# Reshaping a nanobody against an archaeal TrmB domain

A helical glutamate, flanked in the model by nanobody arginines, stood out at the chosen site on the target, a TrmB C-terminal domain-containing transcription regulator from a Candidatus Bathyarchaeota archaeon. Every structure here was computed, and every outcome was judged from those models rather than measured.

Target sequence: MQIFSKFKEMIKGCRQEMLIAFPYISEELLMDFYQLVRLLAGKIRLCFMVCKGINENVYKTLSNIGEVKFRDKMFGGGAISDSREVLLLFSDEKGEVTAIWSDHPGLAGLAKDYFNYLWRESVA

Starting nanobody: EVQLVESGGGLVQAGGSLGLSCSASGLTISNYIMGWYRQAPGKQREFVARIYISGSIQYADTVKGRFTISRDNAKNTVYLQMNSLKPEDTAVYYCSSLNIFSRRYWGQGTLVTVSS

In silico complex, binder last:
Amino acid sequence: MQIFSKFKEMIKGCRQEMLIAFPYISEELLMDFYQLVRLLAGKIRLCFMVCKGINENVYKTLSNIGEVKFRDKMFGGGAISDSREVLLLFSDEKGEVTAIWSDHPGLAGLAKDYFNYLWRESVA
Amino acid sequence: EVQLVESGGGLVQAGGSLGLSCSASGLTISNYIMGWYRQAPGKQREFVARIYISGSIQYADTVKGRFTISRDNAKNTVYLQMNSLKPEDTAVYYCSSLNIFSRRYWGQGTLVTVSS
Repeated sequence: MQIFSKFKEMIKGCRQEMLIAFPYISEELLMDFYQLVRLLAGKIRLCFMVCKGINENVYKTLSNIGEVKFRDKMFGGGAISDSREVLLLFSDEKGEVTAIWSDHPGLAGLAKDYFNYLWRESVA
Repeated sequence: EVQLVESGGGLVQAGGSLGLSCSASGLTISNYIMGWYRQAPGKQREFVARIYISGSIQYADTVKGRFTISRDNAKNTVYLQMNSLKPEDTAVYYCSSLNIFSRRYWGQGTLVTVSS
């Protein structure tokens, strides 16, 4: 799976909200990511859940287009679009990234419920 | 297991050209930010070029117009074409991958020597 292409498709189909967990976003990764998510700015609800310690410029950039909250750690990343699509991202200790995409309503709903649980416990 | 293997280094005269390759295994390069860095003797490793996941490209100012980064996703290989080489381009060149969780991996490097 080409992760960037899948995420781009999810953005094109997003109508209400996009919930994003991006635990270790750097300025370098922001360059790729921002060009896509900025298309949603001002049109839909954007929520970014990130780990503490991100670069100040990254925080400022994301805060300009959506709501940002912090956690101490996360065991994976991903995106949930409109409670309809979910992209889950995992990394092993050797740096291999596994991606899972689904449009199953049950899985998307479960992922959104878990995101909201973590979000409620996250710090602004 | 992630491995990055550089090749193509060697001795070349100033004004000449050299092509480097980076073969990747244990990852699919289209899902990573791929790049080239270099380290001259006694100096810090410095950025040379990168190709973003989107395909967008960035170069260090010192190599702009002379070097070209590219990737072949089918061969899982990243390239650095170096033209108009100068003695100050002499360095060990390292391939780099950065995953979506900001973990960076390095190859072992390939030596490029540019004689005046």

Numbering runs sequentially along each chain, not by an antibody scheme. Residues belong to the nanobody unless identified as the target's. Each variant was built on the incumbent, the best design so far, and compared with it.

## 1. Tyr105Arg

With Tyr105Arg in place, predicted binding was far weaker than for the incumbent, the starting nanobody. This CDR3 tyrosine had rested on the target's Gly95 and hydrogen-bonded to the backbone there and at neighboring Lys94. The variant could not be placed reliably, perhaps because flexible arginine poorly replaced a flat ring.

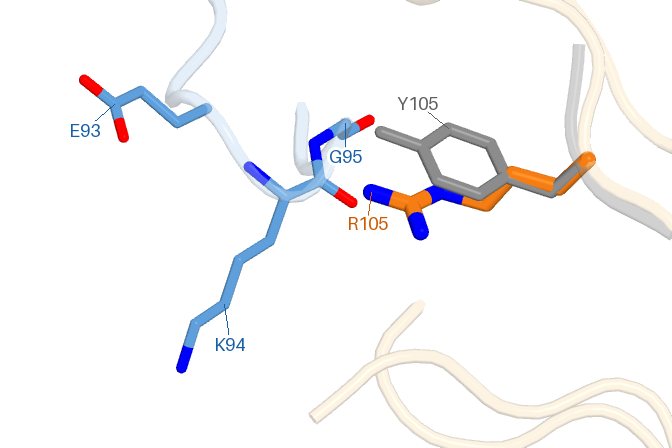
Tyr105Arg overlaid on the earlier pose near target Glu93, Lys94 and Gly95, with the old side chain gray, the new orange and the target's residues blue. In every panel, a dashed line is a polar contact in that particular model; the text follows the consensus of the predictions, so the two can differ.

## 2. Ser102Arg

Ser102Arg sharply lowered predicted affinity from the incumbent's baseline. The CDR3 serine had nestled against the target's Tyr24, hydrogen-bonding to its backbone. No dependable pose emerged, suggesting little room for a long side chain.

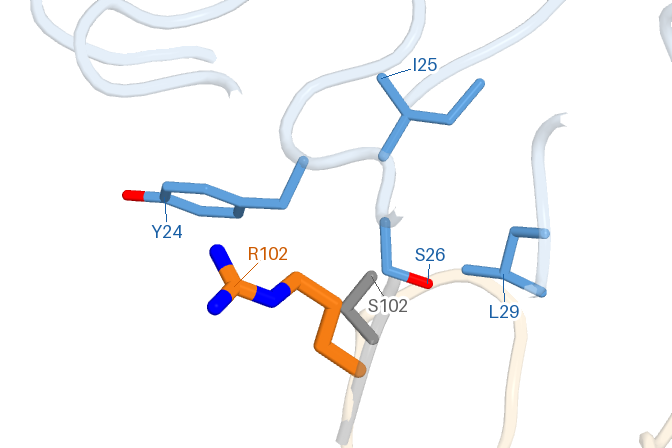
Ser102Arg beside target Tyr24, Ile25, Ser26 and Leu29.

## 3. Ile33Met, Ile53Leu and Leu98Met

Together, Ile33Met, Ile53Leu and Leu98Met seemed to strongly disfavor complex formation in the model. The original residues, spread across the CDRs, had covered the target's Phe4, Glu28, Leu29 and Asp32. All stayed hydrophobic, yet the pose became uncertain. Shape may have mattered, but no single mutation could be blamed.

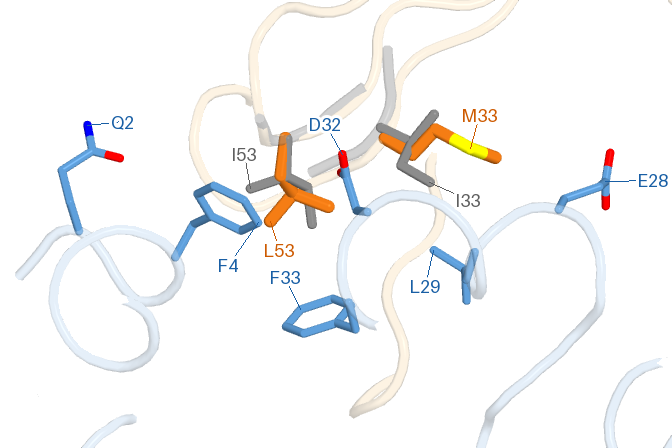
Ile53Leu and Ile33Met near target Phe4, Glu28, Leu29 and Asp32.

## 4. Arg50Trp, Leu98Phe and Arg104Glu

With Arg50Trp, Leu98Phe and Arg104Glu, the modelled complex seemed far more loosely bound and had no convincing pose. Arg50 in CDR2 and Arg104 in CDR3 had formed salt bridges with the target's Glu28, while Leu98 lay against it. Lost charge pairing or added aromatic bulk could have been responsible.

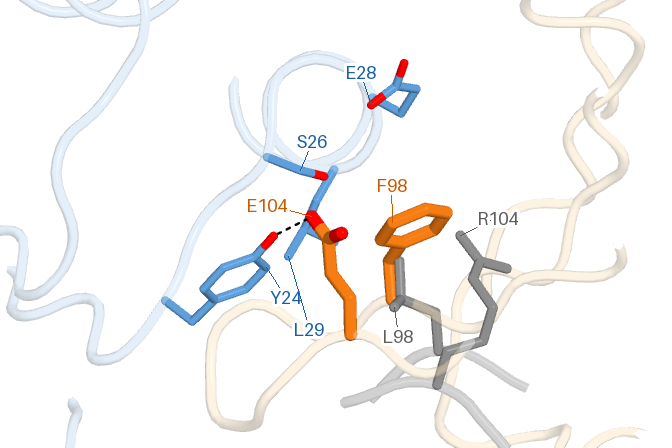
Leu98Phe and Arg104Glu near target Tyr24, Ser26, Glu28 and Leu29.

## 5. Asn99Asp

The Asn99Asp variant won on predicted affinity and became the incumbent. This CDR3 position still touched the target's Val97 but lost its hydrogen bond to the target's Gly95 backbone. Meanwhile, framework Val2 settled against that glycine, and Arg103 gained a hydrogen bond to the target's Ser91. The benefit may therefore have come from repositioned neighbors.

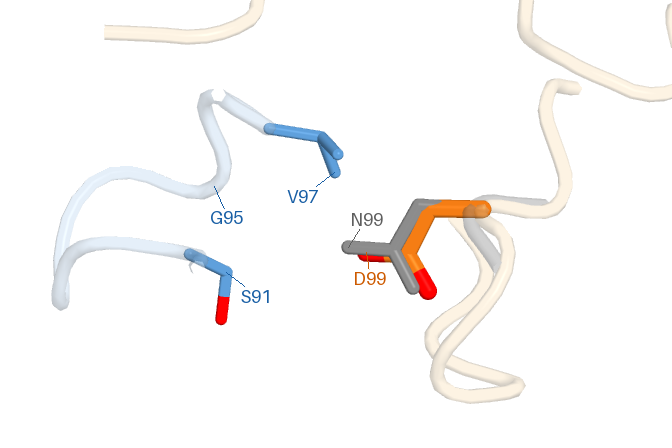
Asn99Asp beside target Ser91, Gly95 and Val97.

## 6. Ser54Asp and Phe101Tyr

Ser54Asp with Phe101Tyr yielded a binder predicted to grip far less firmly, with no trustworthy pose. Ser54 in CDR2 had hydrogen-bonded to the target's Asp32, which another carboxylate might repel. Phe101 in CDR3 had filled a pocket lined by the target's Pro23, Tyr24, Gly76, Leu89, Phe90, Ser91 and Val97, where an extra hydroxyl might not fit.

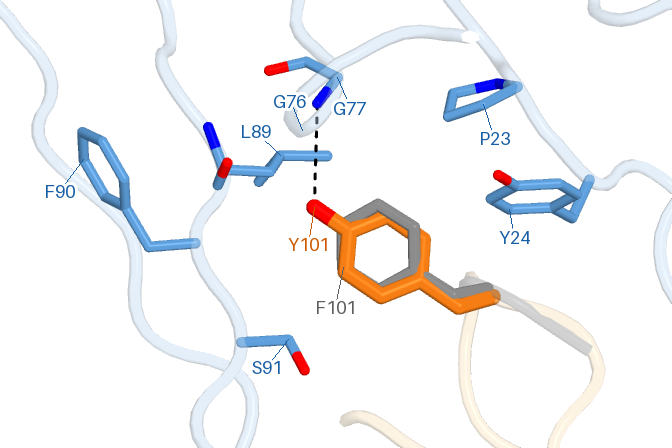
Phe101Tyr among target Pro23, Tyr24, Gly76, Leu89, Phe90 and Ser91.

## 7. Ile53Arg and Arg103Trp

With Ile53Arg and Arg103Trp in place, computed binding was much weaker, and the pose was unresolved. Ile53 had leaned on the target's Phe4, Asp32 and Phe33, while Arg103 had hydrogen-bonded to the target's Ser91 and Asp92 backbone. Putting charge against aromatic rings, or a large ring in a polar spot, could each have hurt.

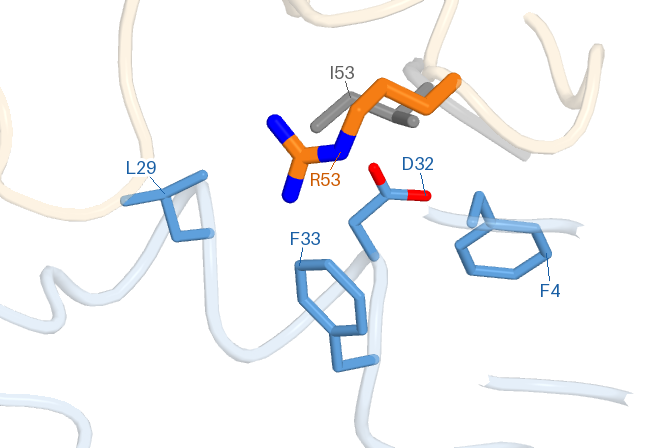
Ile53Arg overlaid on the earlier pose near target Phe4, Leu29, Asp32 and Phe33.

## 8. Arg103Leu

Arg103Leu alone greatly lowered predicted affinity. Leucine kept none of arginine's contacts with the target's Ser91, Asp92 and Gly95, and Ser102 lost a hydrogen bond to the target's Ser26. A hydrophobic residue here may have unsettled the neighboring part of CDR3.

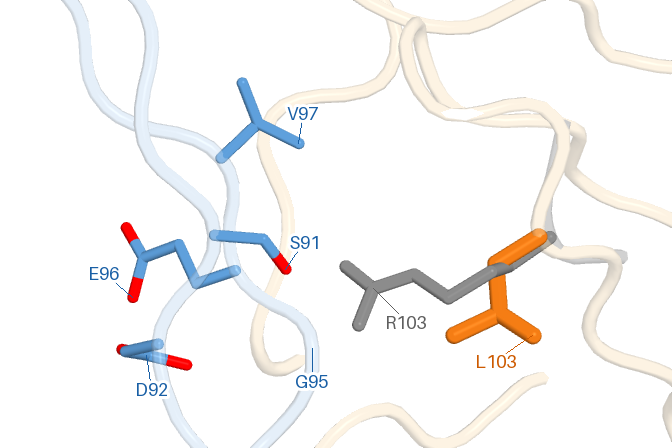
Arg103Leu near target Ser91, Asp92 and Gly95.

## 9. Tyr32Ser and Ile100Val

Tyr32Ser with Ile100Val seemed to favor complex formation in the model, and both were carried forward. In CDR1, serine gave up tyrosine's hold on the target's Gly95 and Val97, and Ser30 lost a hydrogen bond to the target's Gln2. In CDR3, valine exchanged the target's Leu89 for its Ile3 while keeping its Val97. Smaller residues may have seated better, though the contacts did not explain the gain.

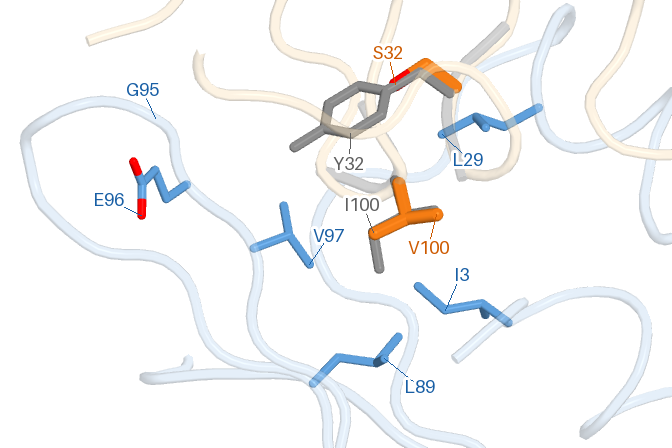
Ile100Val and Tyr32Ser near target Ile3, Leu89, Gly95 and Val97.

## 10. Thr28Ala

With Thr28Ala, the predicted complex seemed about as tightly bound, so the incumbent stayed. Neither side chain at this CDR1 position consistently reached the target.

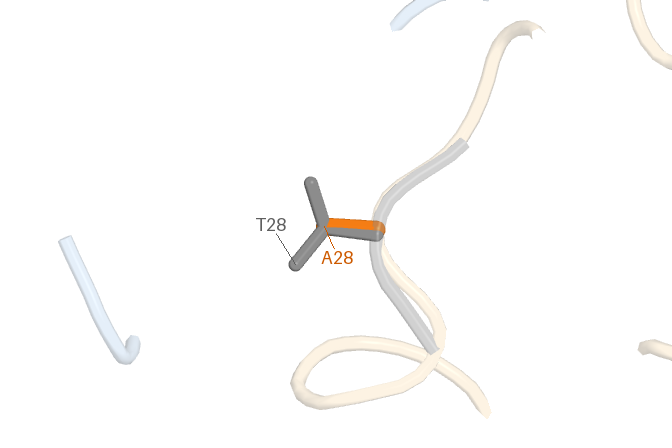
Thr28Ala, with no target residue close enough to draw.

## 11. Thr28Ala, Ile53Met and Gln58Glu

The variant combining Thr28Ala, Ile53Met and Gln58Glu won on predicted affinity and became the incumbent. Positions 28 and 58 made no lasting target contact. Methionine retained isoleucine's packing with the target's Phe4, Asp32 and Phe33, and its backbone hydrogen bond to that aspartate. Its flexible chain may have fitted the rings better, but a charge effect from Glu58 could not be excluded.

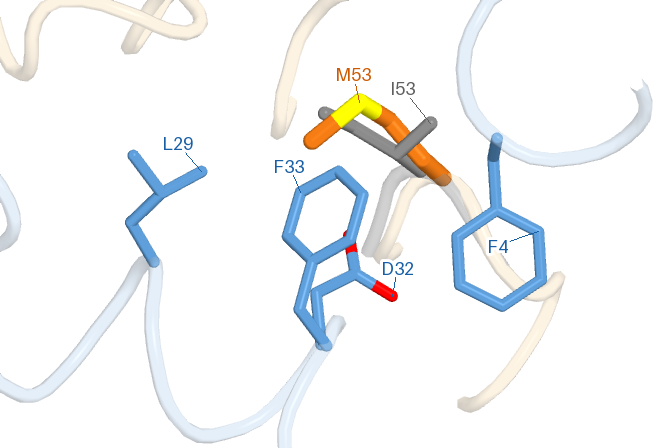
Ile53Met beside target Phe4, Leu29, Asp32 and Phe33.

## 12. Ser102Trp

Ser102Trp yielded a binder expected to grip much less firmly. Tryptophan spread over the target's Tyr24, Ser26 and Leu29 but forfeited serine's hydrogen bonds to the target's Tyr24 backbone and Ser26. As with arginine, bulk apparently suited this spot poorly.

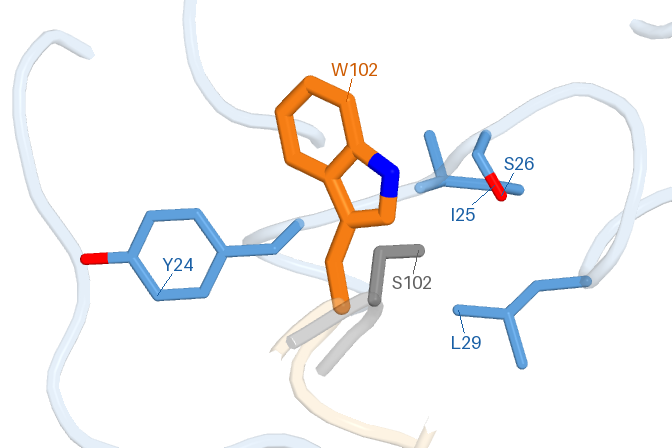
Ser102Trp against target Tyr24, Ile25, Ser26 and Leu29.

## 13. Asn31Leu

With Asn31Leu in place, predicted binding was far weaker. The CDR1 asparagine had hydrogen-bonded to the backbone of the target's Met1 and Ile3. Leucine merely touched the target's Ile3 and Val97, while Ser30 and Val100 lost contact with the target's Gln2 and Ile3, respectively. The amide had probably anchored the target's N-terminus.

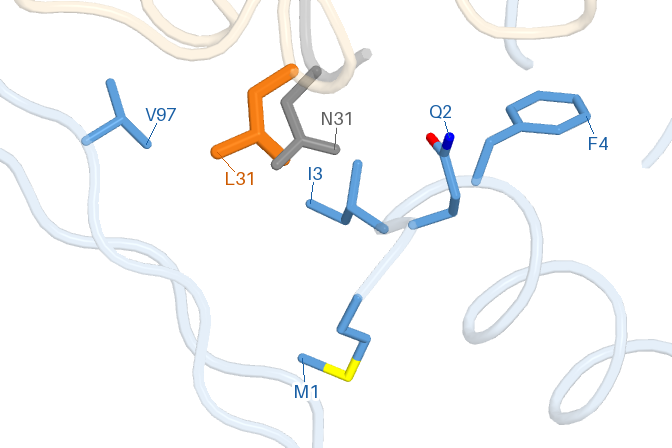
Asn31Leu near target Met1, Gln2, Ile3 and Val97.

## 14. Arg103Gln

Arg103Gln kept predicted affinity near baseline and was not adopted. Like leucine, glutamine lost the contacts with the target's Ser91 and Gly95, so these appeared dispensable in this design. Polarity may have mattered more than arginine's particular bonds.

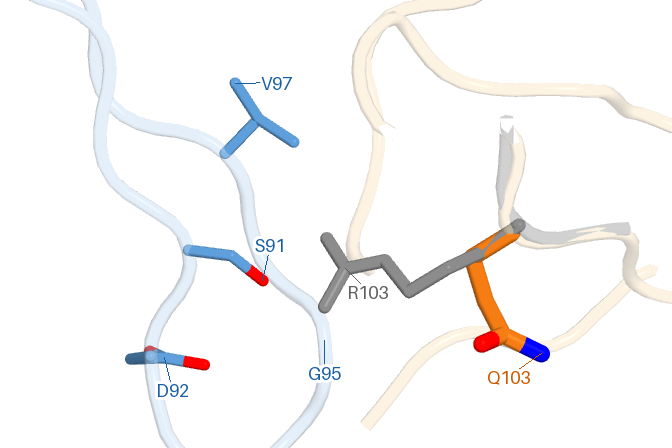
Arg103Gln near target Ser91, Asp92, Gly95 and Val97.

## 15. Ser54Asn, Glu58Arg and Ser102Asp

Ser54Asn, Glu58Arg and Ser102Asp together seemed to leave modelled complex formation unaffected, and the incumbent remained. Asn54 added a hydrogen bond to the target's Asp32 backbone, while Arg58 stayed clear. Asp102 kept hydrogen bonds to the target's Ser26 but lost the one to its Tyr24. Compact polar replacements appeared tolerable, although opposing effects might have cancelled.

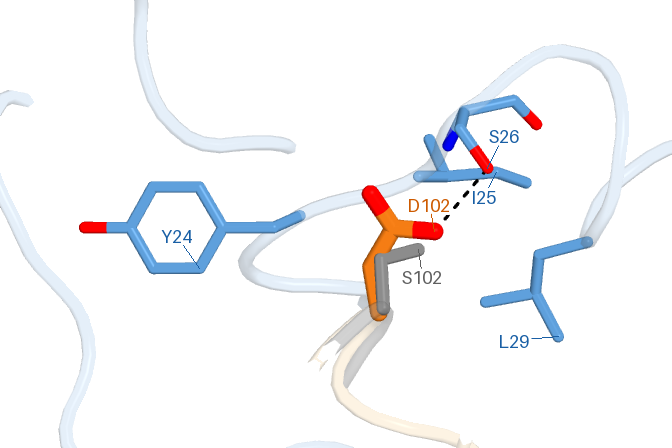
Ser102Asp beside target Tyr24, Ile25, Ser26 and Leu29.

## 16. Leu98Val, Asp99Trp and Arg104His

With Leu98Val, Asp99Trp and Arg104His, the predicted complex seemed far looser and had no reliable geometry. Leu98 and Arg104 had engaged the target's Glu28, while Asp99 only grazed the target's Leu29, Gly95 and Val97. Tryptophan may have crowded CDR3, but its effect was not isolated.

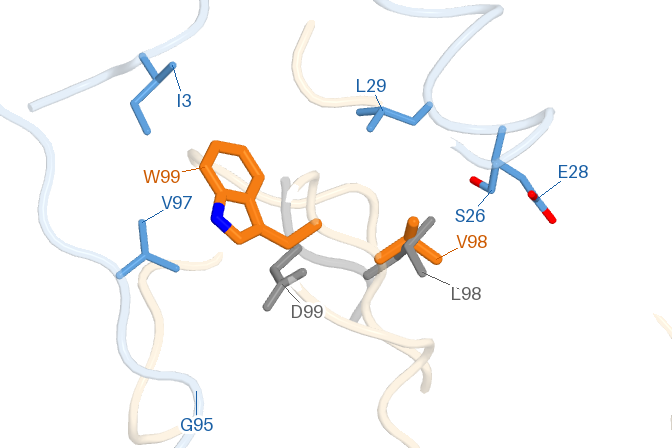
Asp99Trp and Leu98Val near target Glu28, Leu29, Gly95 and Val97.

## 17. Gly26Leu and Phe101Met

The variant carrying Gly26Leu and Phe101Met lost on predicted affinity. Position 26 in CDR1 only brushed the target's Glu96, before and after. Of the pocket that phenylalanine had filled, methionine touched just the target's Gly76, and Ser102 let go of the target's Ser26. An underfilled pocket was the likelier cause.

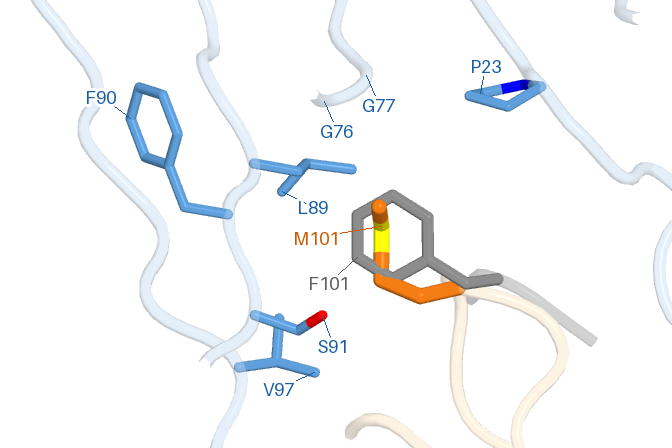
Phe101Met among target Pro23, Gly76, Leu89, Phe90, Ser91 and Val97.

## 18. Ser54Arg and Val100Phe

Ser54Arg with Val100Phe yielded a binder predicted to grip less firmly. Arg54 formed a salt bridge with the target's Asp32, and Phe100 reached the target's Phe22, Phe33 and Leu89 while leaving its Val97. These attractive new contacts did not explain the loss, though either larger side chain might have introduced strain.

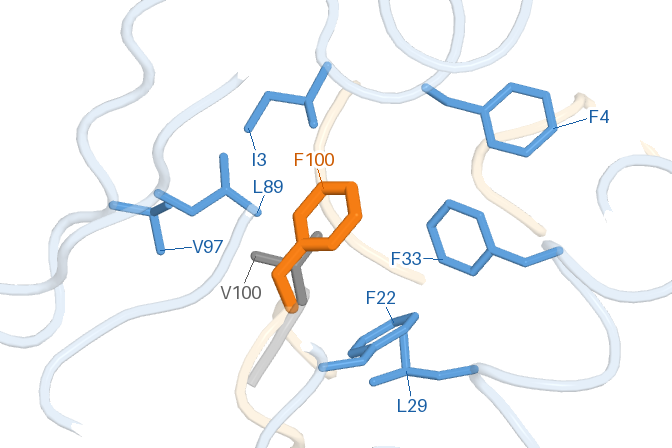
Val100Phe among target Ile3, Phe22, Phe33, Leu89 and Val97.

## 19. Arg104Asp

With Arg104Asp in place, predicted binding was about the same, and the incumbent stood. The target's Glu28 lost its salt bridges with both position 104 and Arg50. Those pairings evidently added little overall, perhaps because water competed for the charges.

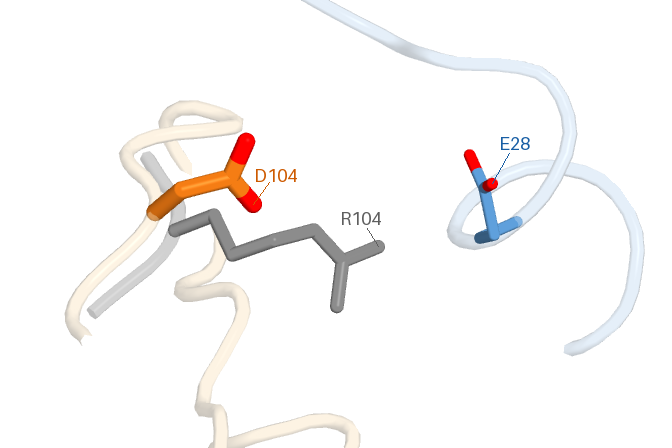
Arg104Asp near target Glu28.

## What the predictions favored

The best design was variant 11, carrying Thr28Ala, Tyr32Ser, Ile53Met, Gln58Glu, Asn99Asp and Ile100Val. Its interface was modelled with confidence, and its predicted binding was far stronger than the starting nanobody's.

Final nanobody: EVQLVESGGGLVQAGGSLGLSCSASGLAISNSIMGWYRQAPGKQREFVARIYMSGSIEYADTVKGRFTISRDNAKNTVYLQMNSLKPEDTAVYYCSSLDVFSRRYWGQGTLVTVSS

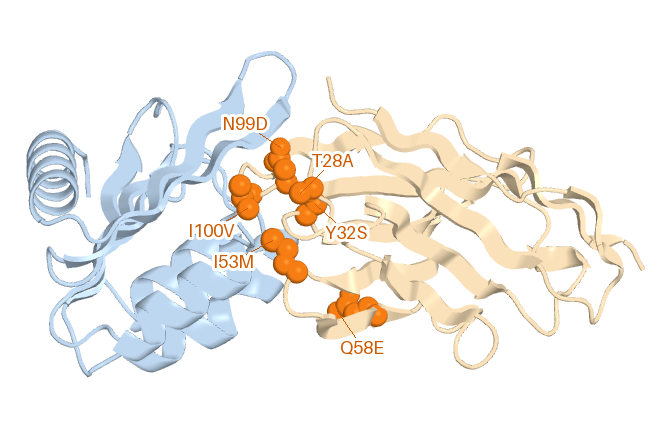
The final complex, with the target pale blue, the nanobody pale orange and side chains that differ from the start as orange spheres.

The predictions favored hydrophobic packing framed by compact hydrogen-bonding residues. Phenylalanine at 101 filled the pocket around the target's Pro23 and Leu89, and methionine at 53 covered the target's Phe4 and Phe33. Asparagine at 31 held the target's N-terminal backbone, while small polar residues at 54 and 102 met the target's Asp32 and Ser26. Ile33, Arg50 and Leu98 stayed against the target's Glu28, although salt bridges to it appeared optional.

Within CDR3, the models preferred aspartate at 99, a polar residue at 103 and, alongside serine at 32, valine at 100. They argued against bulk at 102, leucine at 31 or 103, arginine at 105 and, less certainly, replacing Phe101. Extra contacts were not worth pursuing at the expense of a snug fit and backbone hydrogen bonds at 31 and 102.